# Nanobody Changes Across an NTF2 Family Surface

The surface covered by this binder is a mix of aromatic and greasy side chains with polar and acidic groups among them. It belongs to a nuclear transport factor 2 (NTF2) family protein from Sphingobacterium; the sequence used may be one domain of it. The binder is a nanobody, numbered sequentially along the chain shown.

Target sequence: MNQREEIVRNYIQAYNNFDVEGMVQHFSEDVVFENIQNGVTTDSLEGIEAFKEQAESAKSFFEDREQVISELHESSNLIEVRIQYTASLAMDISDTMKQGDKIELAGKSYFYFNDQNQVVKLQDLS

Starting nanobody: QVQLVESGGGLVQAGGSLRLSCTASGRTFSNVAMAWFRQAPGKERDRVSAIGLEGGRPWYHDSVKGRFTISRDNAKNTVYLQMNSLKPEDTAVYYCAAVRRSGLFQPFRYAYWGQGTQVTVSS

Predicted structure:
């Protein structure tokens, strides 16, 4: 397992353990996060501090959460992972999303690296 | 977009009560969770209470449980925080926030924030 693959697997493990510091351990200061749904960017965050703030507040919505890597493909400066995701809600959110409800879905993440093996962009796709 | 406006802050003696209000405009209020946060000088912003849709159980931080009550009036697009038995440590700027659907692995975000209302509790 090369260093970049190890970084991605460690990020996923940190996410599953609600460990925000572990999630950003190898992020650049200027990291960009994007969520892309049906080809459209629906959310974005610029900078490591903005990412940490969102990741910390997001912990309160879940009783548990788990990303499981089903496929991992590396190219020059990019790692693509396919993820099976499960989670349960810690609170009521909407008419259709109540405390205790389960979320099950599949998606992808792209991790982009610089020459110093820091993550400079993370994209979540569905 | 959504605009949130807080009101009801002020100066109160320890043991007193205040009721905060947060009114939303621009979006259907009844379909989203709302929360109150507070931030004291030099501290990080903390979630105090949250409320989901009708029929959901409110959430309270342990430090305010039994003293604070969150409620909502969807007809008025307003969420309330009734604060009783106030203590000097409750002194902070109180912010109203609304949840937006966001991302795949972070599906919810407090995306809309008011400007805040100051609560000062004198000893």
């Amino acid at each position: 397992m090369n260093q970049r693959e190890e970084i991605v697997r460690n990020y996923i493990q940190a996410y599953n353990n609600f460990d925000v510091e572990g999630m950003v351990q190898h992020f650049s200061e200027d990291v960009v996060f994007e969520n892309i749904q049906n080809g459209v960017t629906t959310d974005s965050l610029e900078g490591i501090e903005a990412f940490k703030e969102q990741a910390e507040s997001a912990k309160s919505f879940f009783e548990d959460r788990e990303q499981v890597i089903s496929e991992l493909h590396e190219s020059s400066n990019l790692i693509e992972v396919r993820i099976q995701y499960t989670a349960s809600l810690a609170m009521d959110i909407s008419d259709t999303m109540k405390q205790g409800d389960k979320i099950e879905l599949a998606g992808k993440s792209y991790f982009y690296f610089n020459d110093q093996n820091q993550v400079v962009k993370l994209q979540d796709l569905s | 977009q959504v605009q949130l406006v807080e009101s009801g802050g002020g100066l109160v003696q320890a043991g007193g009560s205040l009721r905060l209000s947060c009114t939303a405009s621009g979006r259907t209020f009844s379909n989203v969770a709302m929360a109150w946060f507070r931030q004291a000088p030099g501290k990080e912003r903390d979630r105090v209470s949250a409320i989901g849709l009708e029929g959901g159980r409110p959430w309270y931080h342990d430090s305010v449980k039994g003293r604070f009550t969150i409620s909502r009036d969807n007809a008025k697009n307003t969420v309330y925080l009734q604060m009783n038995s106030l203590k000097p440590e409750d002194t902070a700027v109180y912010y109203c926030a609304a949840v937006r659907r966001s991302g795949l692995f972070q599906p919810f975000r407090y995306a809309y924030w008011g400007q805040g209302t100051q609560v000062t509790v004198s000893s």

All structures and binding outcomes here were computed from predicted interfaces; none has been measured.

In the starting model, most contacts came from CDR3. Binder Phe105 packed among target Tyr15, Gln67, Ile83 and Tyr85, while Phe108 packed on Phe61, Leu89, Ile93 and Met97. Binder Arg100 and Arg109 formed salt bridges with target Asp43, and Ser102 hydrogen-bonded to it. CDR2 touched target Met91, Ser94 and Asp95.

## 1. Leu104Phe

The first mutant carried Leu104Phe in CDR3, and its predicted affinity was lower than that of the starting design, which remained the best design so far. Leu104 had packed on target Leu105 and Ser126, with a backbone hydrogen bond to Asn35. Phe104 kept all of these and also reached Ala106 and Gly107. The contacts therefore do not explain the loss.

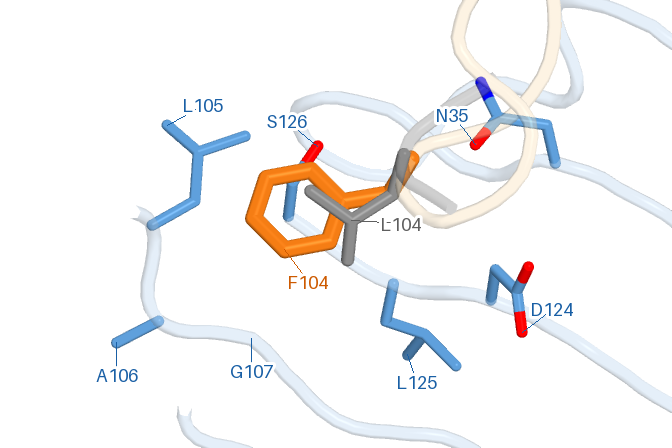
Close-up of Leu104Phe near target Asn35, Leu105 and Ser126, with the old side chain gray, the new one orange and target residues blue. Each close-up shows one of several predicted models, with close polar atoms joined by dashes; only those that persist from model to model count as bonds in the text.

## 2. Gln106Gly

Changing CDR3 residue Gln106 to glycine made the modelled interface deteriorate sharply, and the change was not kept. Gln106 had hydrogen-bonded to target Gln54. Glycine has no side chain to replace that bond, which probably contributed, although the mutant's binding pose was too uncertain to show what took its place.

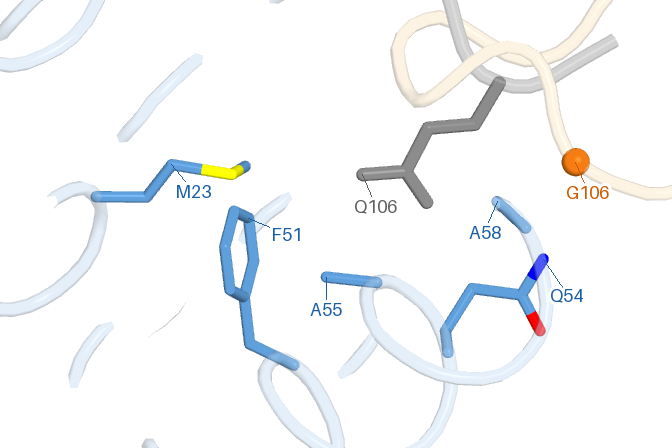
Close-up of Gln106Gly, with target Phe51, Gln54 and Ala58 among the residues drawn.

## 3. Arg101Pro, Leu104Phe and Gln106Asn

This mutant combined three CDR3 changes, Arg101Pro, Leu104Phe and Gln106Asn. Its predicted affinity was much lower, so the starting design still led. Arg101 had made only slight contact with target Met97, Leu104 had packed on Leu105 and Ser126, and Gln106 had bonded to Gln54. Proline may have restricted the loop's backbone, but the new pose was unreliable and the three effects cannot be separated.

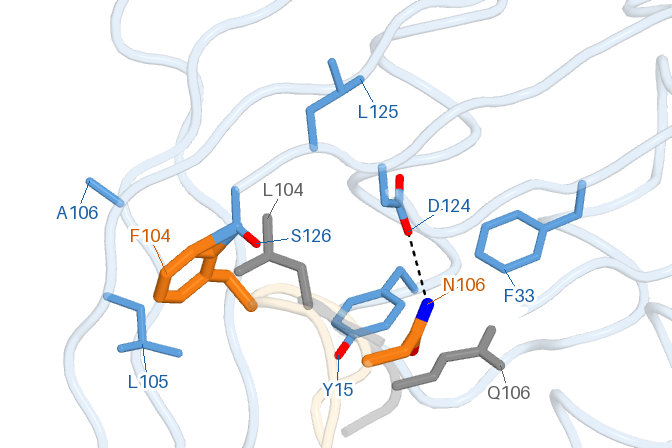
Close-up of Leu104Phe and Gln106Asn, with target Tyr15, Phe33, Leu105 and Ser126 among the residues drawn.

## 4. Ser102Thr, Gln106Gly and Pro107Ile

With Ser102Thr, Gln106Gly and Pro107Ile together in CDR3, the modelled interface deteriorated, and none of the three was carried forward. In the best design so far, Ser102 hydrogen-bonded to target Asp43, Gln106 to Gln54, and Pro107 packed on Phe62. The model could not place the replacements dependably. Loss of the Gln106 side chain is again a plausible factor, but the blame cannot be divided.

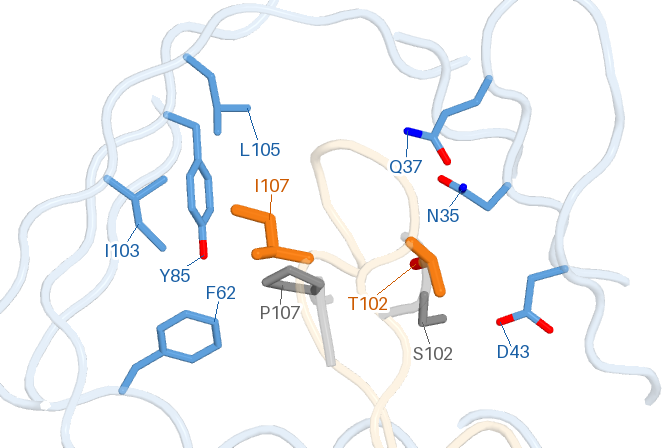
Close-up of Ser102Thr and Pro107Ile, with target Asp43, Phe62, Tyr85 and Leu105 among the residues drawn.

## 5. Leu104Ser

Leu104Ser left predicted affinity essentially unchanged, and the starting design was retained. Ser104 kept the backbone hydrogen bond to target Asn35 but exchanged leucine's packing for a hydrogen bond to Ser126. Nearby, binder Phe105 gained packing on target Lys108, and Phe108 on Ile103. The small polar side chain may have gained about as much as it lost in greasy contact.

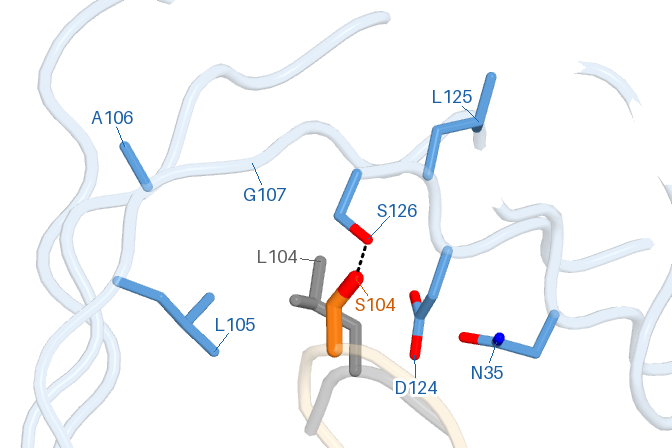
Close-up of Leu104Ser, with target Asn35, Leu105, Asp124 and Ser126 among the residues drawn.

## 6. Leu53Trp, Leu104Asn and Gln106Asn

The next mutant joined Leu53Trp in CDR2 to Leu104Asn and Gln106Asn in CDR3. Its predicted affinity was far higher, and all three changes passed into a new best design so far. Asn104 replaced leucine's packing on target Leu105 with side-chain hydrogen bonds to Asn35, Ser126 and the backbones of Ile36 and Asp124, a sensible match for an amide among polar groups. Trp53 still packed on Ser94 but not Asp95, while Asn106 lost the bond to Gln54 and sat only loosely against the target. No single change can take the credit.

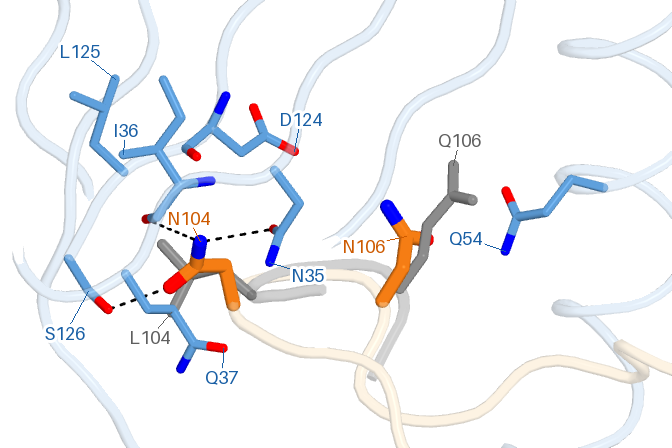
Close-up of Leu104Asn and Gln106Asn, with target Asn35, Gln54, Asp124 and Ser126 among the residues drawn.

## 7. Asn31Ile

Asn31Ile, in CDR1, raised predicted affinity again and became part of the best design so far. Neither asparagine nor isoleucine held a steady contact with the target. The differences appeared elsewhere: the backbone of binder Gly56 hydrogen-bonded to target Asp95, Arg57 packed on Asp92, and Tyr110 bonded to Ser60. An indirect effect is possible, but the contacts do not show how residue 31 would cause it.

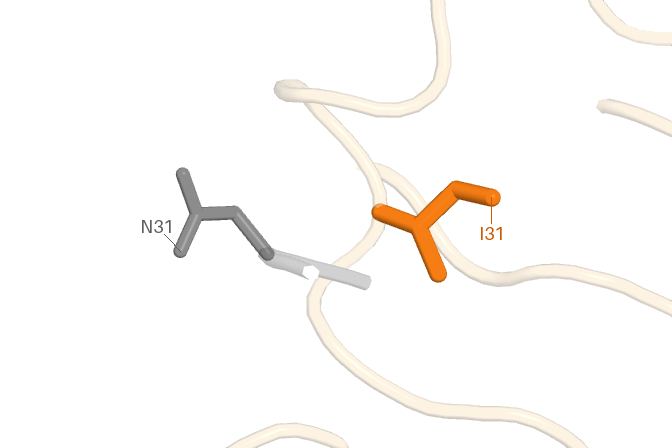
Close-up of Asn31Ile with the old binder laid onto the new pose; no target residue is close enough to be drawn.

## 8. Glu54Asp, Arg100Lys and Phe108Arg

Glu54Asp in CDR2 was tested with Arg100Lys and Phe108Arg in CDR3, and the modelled interface deteriorated severely. The best design so far stayed as it was. There, Glu54 lay only lightly against target Asp95, Arg100 paired with Asp43 and bonded to the backbone of Thr42, and Phe108 packed on Phe61, Leu89, Ile93 and Met97. A charged arginine is a poor substitute for phenylalanine on that greasy patch, a likely contributor, though the pose was unclear and the changes were not separated.

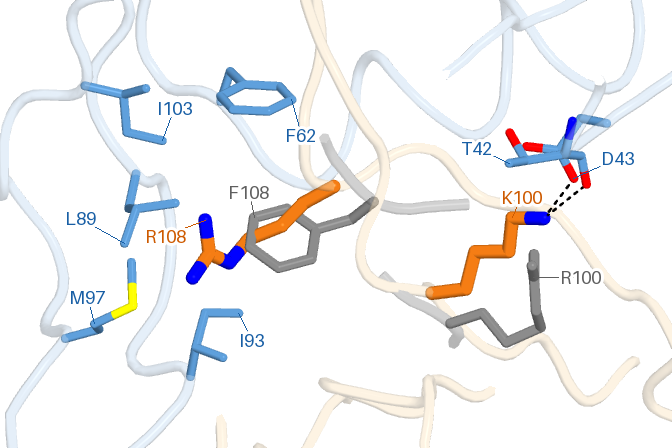
Close-up of Phe108Arg and Arg100Lys, with target Thr42, Asp43, Leu89 and Ile93 among the residues drawn.

## 9. Val99Pro

Val99Pro, near the start of CDR3, gave far lower predicted affinity and was dropped. Val99 had packed on target Phe61. Proline is also nonpolar, so lost greasiness is an unlikely cause; its rigid backbone may have disturbed the loop. The mutant's uncertain pose leaves this open.

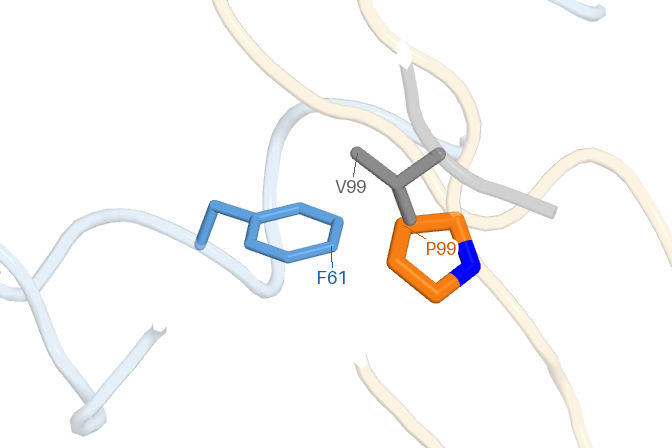
Close-up of Val99Pro beside target Phe61.

## 10. Arg109His

When Arg109His was made in CDR3, predicted affinity fell, and arginine was kept. Arg109 had formed a salt bridge with target Asp43 and packed on Gln54. His109 held on to Gln54, adding a hydrogen bond, but lost Asp43. Histidine is less reliably positive than arginine, which fits the lost charge pairing. Binder Arg47 also lost its contacts with Ser60, and Ser102 its bond to Asp43, while Asn104 gained contacts with Gln37.

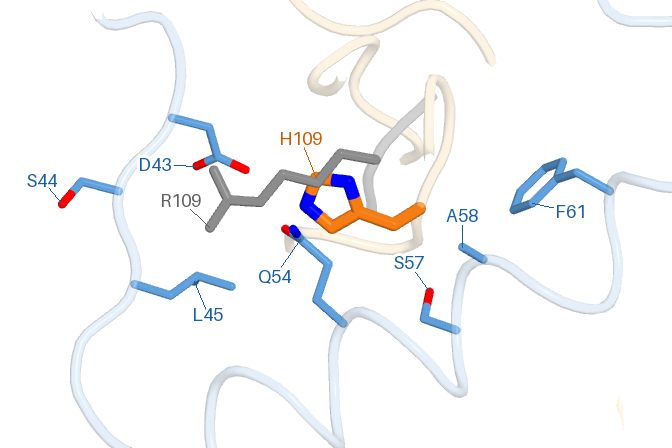
Close-up of Arg109His, with target Asp43, Gln54 and Ser57 among the residues drawn.

## 11. Asn106Asp, Pro107Ala and Phe108Tyr

Three neighboring CDR3 changes, Asn106Asp, Pro107Ala and Phe108Tyr, together lowered predicted affinity, so the best design so far did not change. Asp106 gained a salt bridge with target Arg65 and a hydrogen bond to Tyr15. Ala107, however, lost most of proline's packing on Phe62, Tyr85 and Ile103, and Tyr108 no longer packed on Met97. The reduced nonpolar contact may have outweighed the new polar bonds, but the mutant does not isolate any one change.

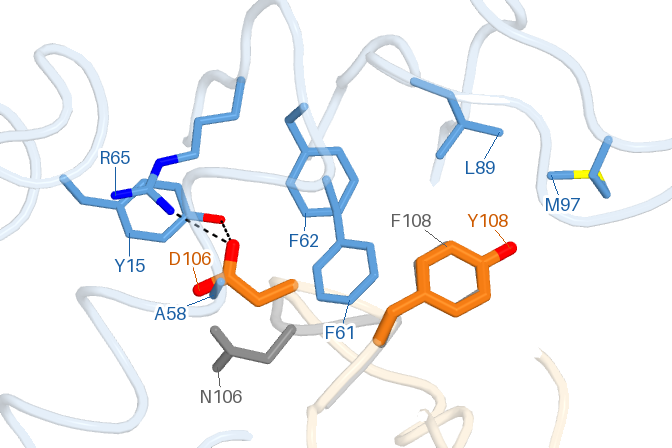
Close-up of Phe108Tyr and Asn106Asp, with target Tyr15, Phe61, Arg65 and Met97 among the residues drawn.

## 12. Arg57His, Gly103Ser and Phe108Val

Arg57His in CDR2, combined with Gly103Ser and Phe108Val in CDR3, made the modelled interface much worse, and nothing was carried forward. Arg57 had formed a salt bridge with target Asp92, Gly103 had sat lightly near Asn35 and Gln37, and Phe108 had filled the patch around Phe61 and Leu89. Valine is smaller than phenylalanine and has no ring, so weaker packing is one possible cause among three. No trustworthy pose was available to test it.

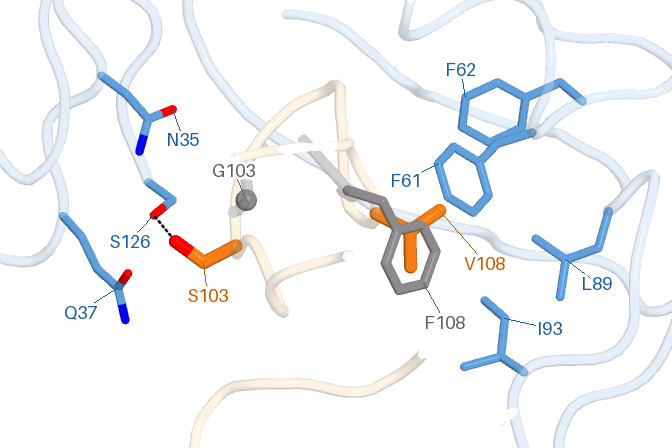
Close-up of Phe108Val and Gly103Ser, with target Asn35, Phe61, Leu89 and Ile93 among the residues drawn.

## 13. Asn104Phe

Asn104Phe improved the modelled interface, and Phe104 entered the best design so far. The side-chain hydrogen bonds of Asn104 to target Asn35 and Ser126 gave way to broad packing on Gln67, Ile83, Tyr85, Leu105, Gly107, Lys108 and Asp124. Binder Phe105 shifted its packing to Tyr15, Phe33 and Phe51. The larger aromatic surface probably helped here, although phenylalanine at this position had lowered predicted affinity in the starting design. Its value therefore appears to depend on the rest of the binder.

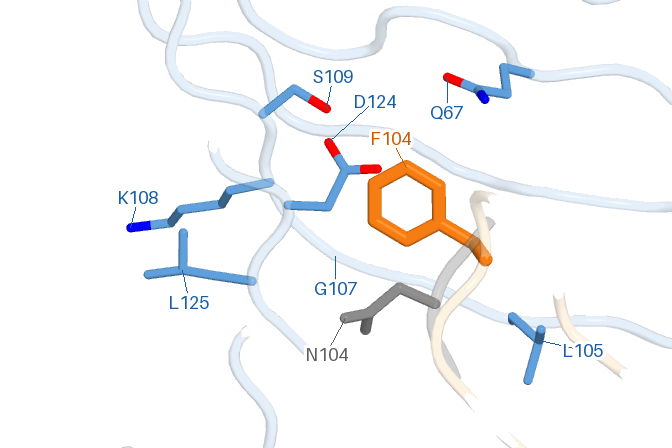
Close-up of Asn104Phe, with target Gln67, Leu105, Lys108 and Asp124 among the residues drawn.

## 14. Ser102Thr

Ser102Thr, this time alone, sharply reduced predicted affinity, and serine was retained. Ser102 had hydrogen-bonded to target Asn35 and Asp43; Thr102 only packed on Asp43. Binder Phe104 also lost its contacts with Tyr15, Gln67 and Ile83. Threonine keeps the hydroxyl, so its extra bulk is the likelier problem.

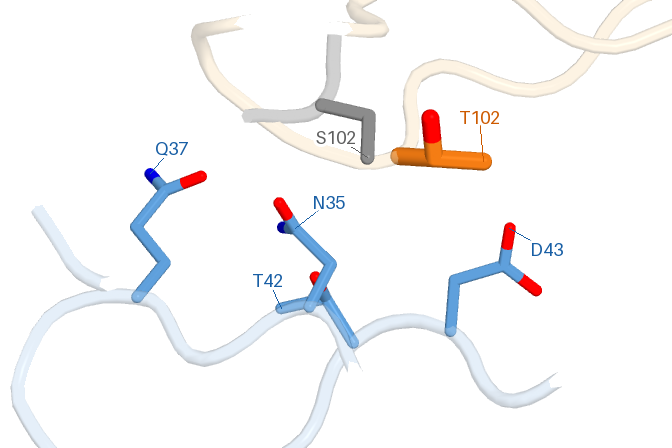
Close-up of Ser102Thr near target Asn35, Gln37, Thr42 and Asp43.

## 15. Arg57Tyr

Arg57Tyr in CDR2 caused a large drop in predicted affinity, leaving the best design so far in place. Arg57 had paired its charge with target Asp92, packed on it and bonded to it through the backbone. Tyrosine carries no positive charge to maintain the salt bridge, a probable reason for the loss, even though its own pose could not be settled.

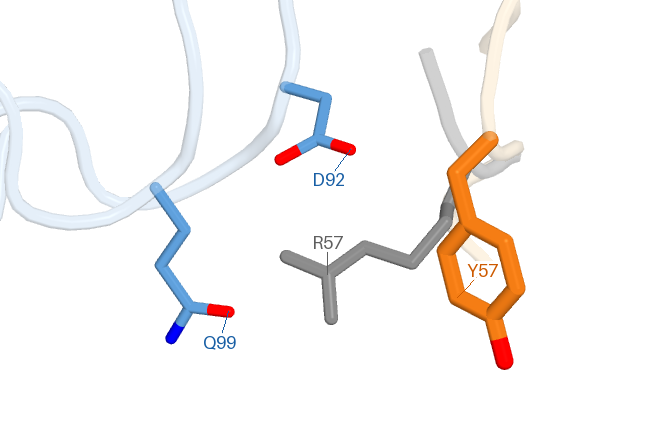
Close-up of Arg57Tyr near target Asp92 and Gln99, with the variant laid onto the earlier design's pose.

## 16. Gly56Ser, Phe104Met and Phe108Leu

The last mutant combined Gly56Ser in CDR2 with Phe104Met and Phe108Leu in CDR3. The modelled interface deteriorated greatly, and all three changes were discarded. Gly56 had made a backbone hydrogen bond to target Asp95, while Phe104 and Phe108 had packed on separate, largely nonpolar areas. Replacing two aromatic rings with flexible aliphatic chains may have weakened that packing, but the pose was indistinct and the shares are unknown.

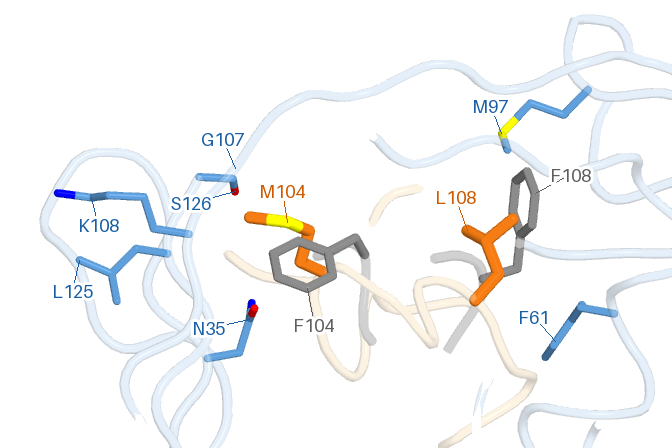
Close-up of Phe104Met and Phe108Leu, with target Asn35, Phe61, Met97 and Lys108 among the residues drawn.

## Overall Best Design

The overall best was the mutant from section 13. Relative to the start, it carried Asn31Ile, Leu53Trp, Leu104Phe and Gln106Asn, and its predicted affinity was far higher.

Final nanobody: QVQLVESGGGLVQAGGSLRLSCTASGRTFSIVAMAWFRQAPGKERDRVSAIGWEGGRPWYHDSVKGRFTISRDNAKNTVYLQMNSLKPEDTAVYYCAAVRRSGFFNPFRYAYWGQGTQVTVSS

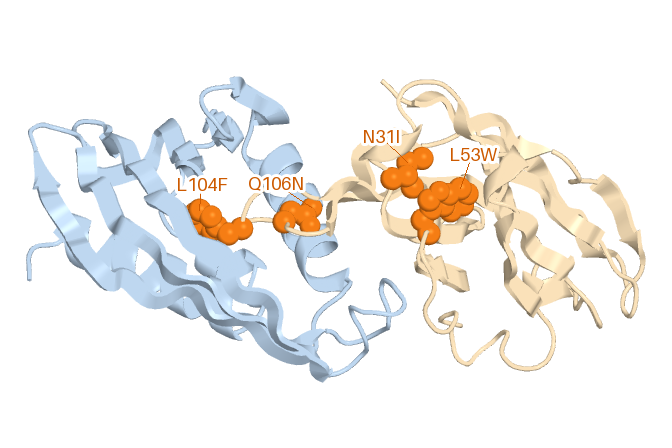
The whole final complex, with the target pale blue, the binder pale orange and side chains that differ from the start shown as orange spheres.

## What This Target Favors

The predictions favor an aromatic CDR3 core with charged and polar contacts around it. Phe105 and Phe108 carry much of the packing in the final model. Arginine, tyrosine, valine and leucine at 108 all appeared in losing mutants, but always beside other changes, so the preference for phenylalanine there is suggestive. At 104, phenylalanine was favored only in the later design; serine was neutral in the starting one, and asparagine belonged to a successful combination.

Arginine is favored at 57, facing target Asp92, and at 109, facing Asp43. Arg100 also pairs with Asp43, but its replacement by lysine was never tested alone. Position 102 favors the small, polar serine over threonine. At 106, glycine is best avoided; asparagine sits in the best design, though its own effect was not isolated. Val99 should not become proline. Ile31 is worth keeping on the predictions, even without a contact that explains it, whereas the separate value of Trp53 remains unknown.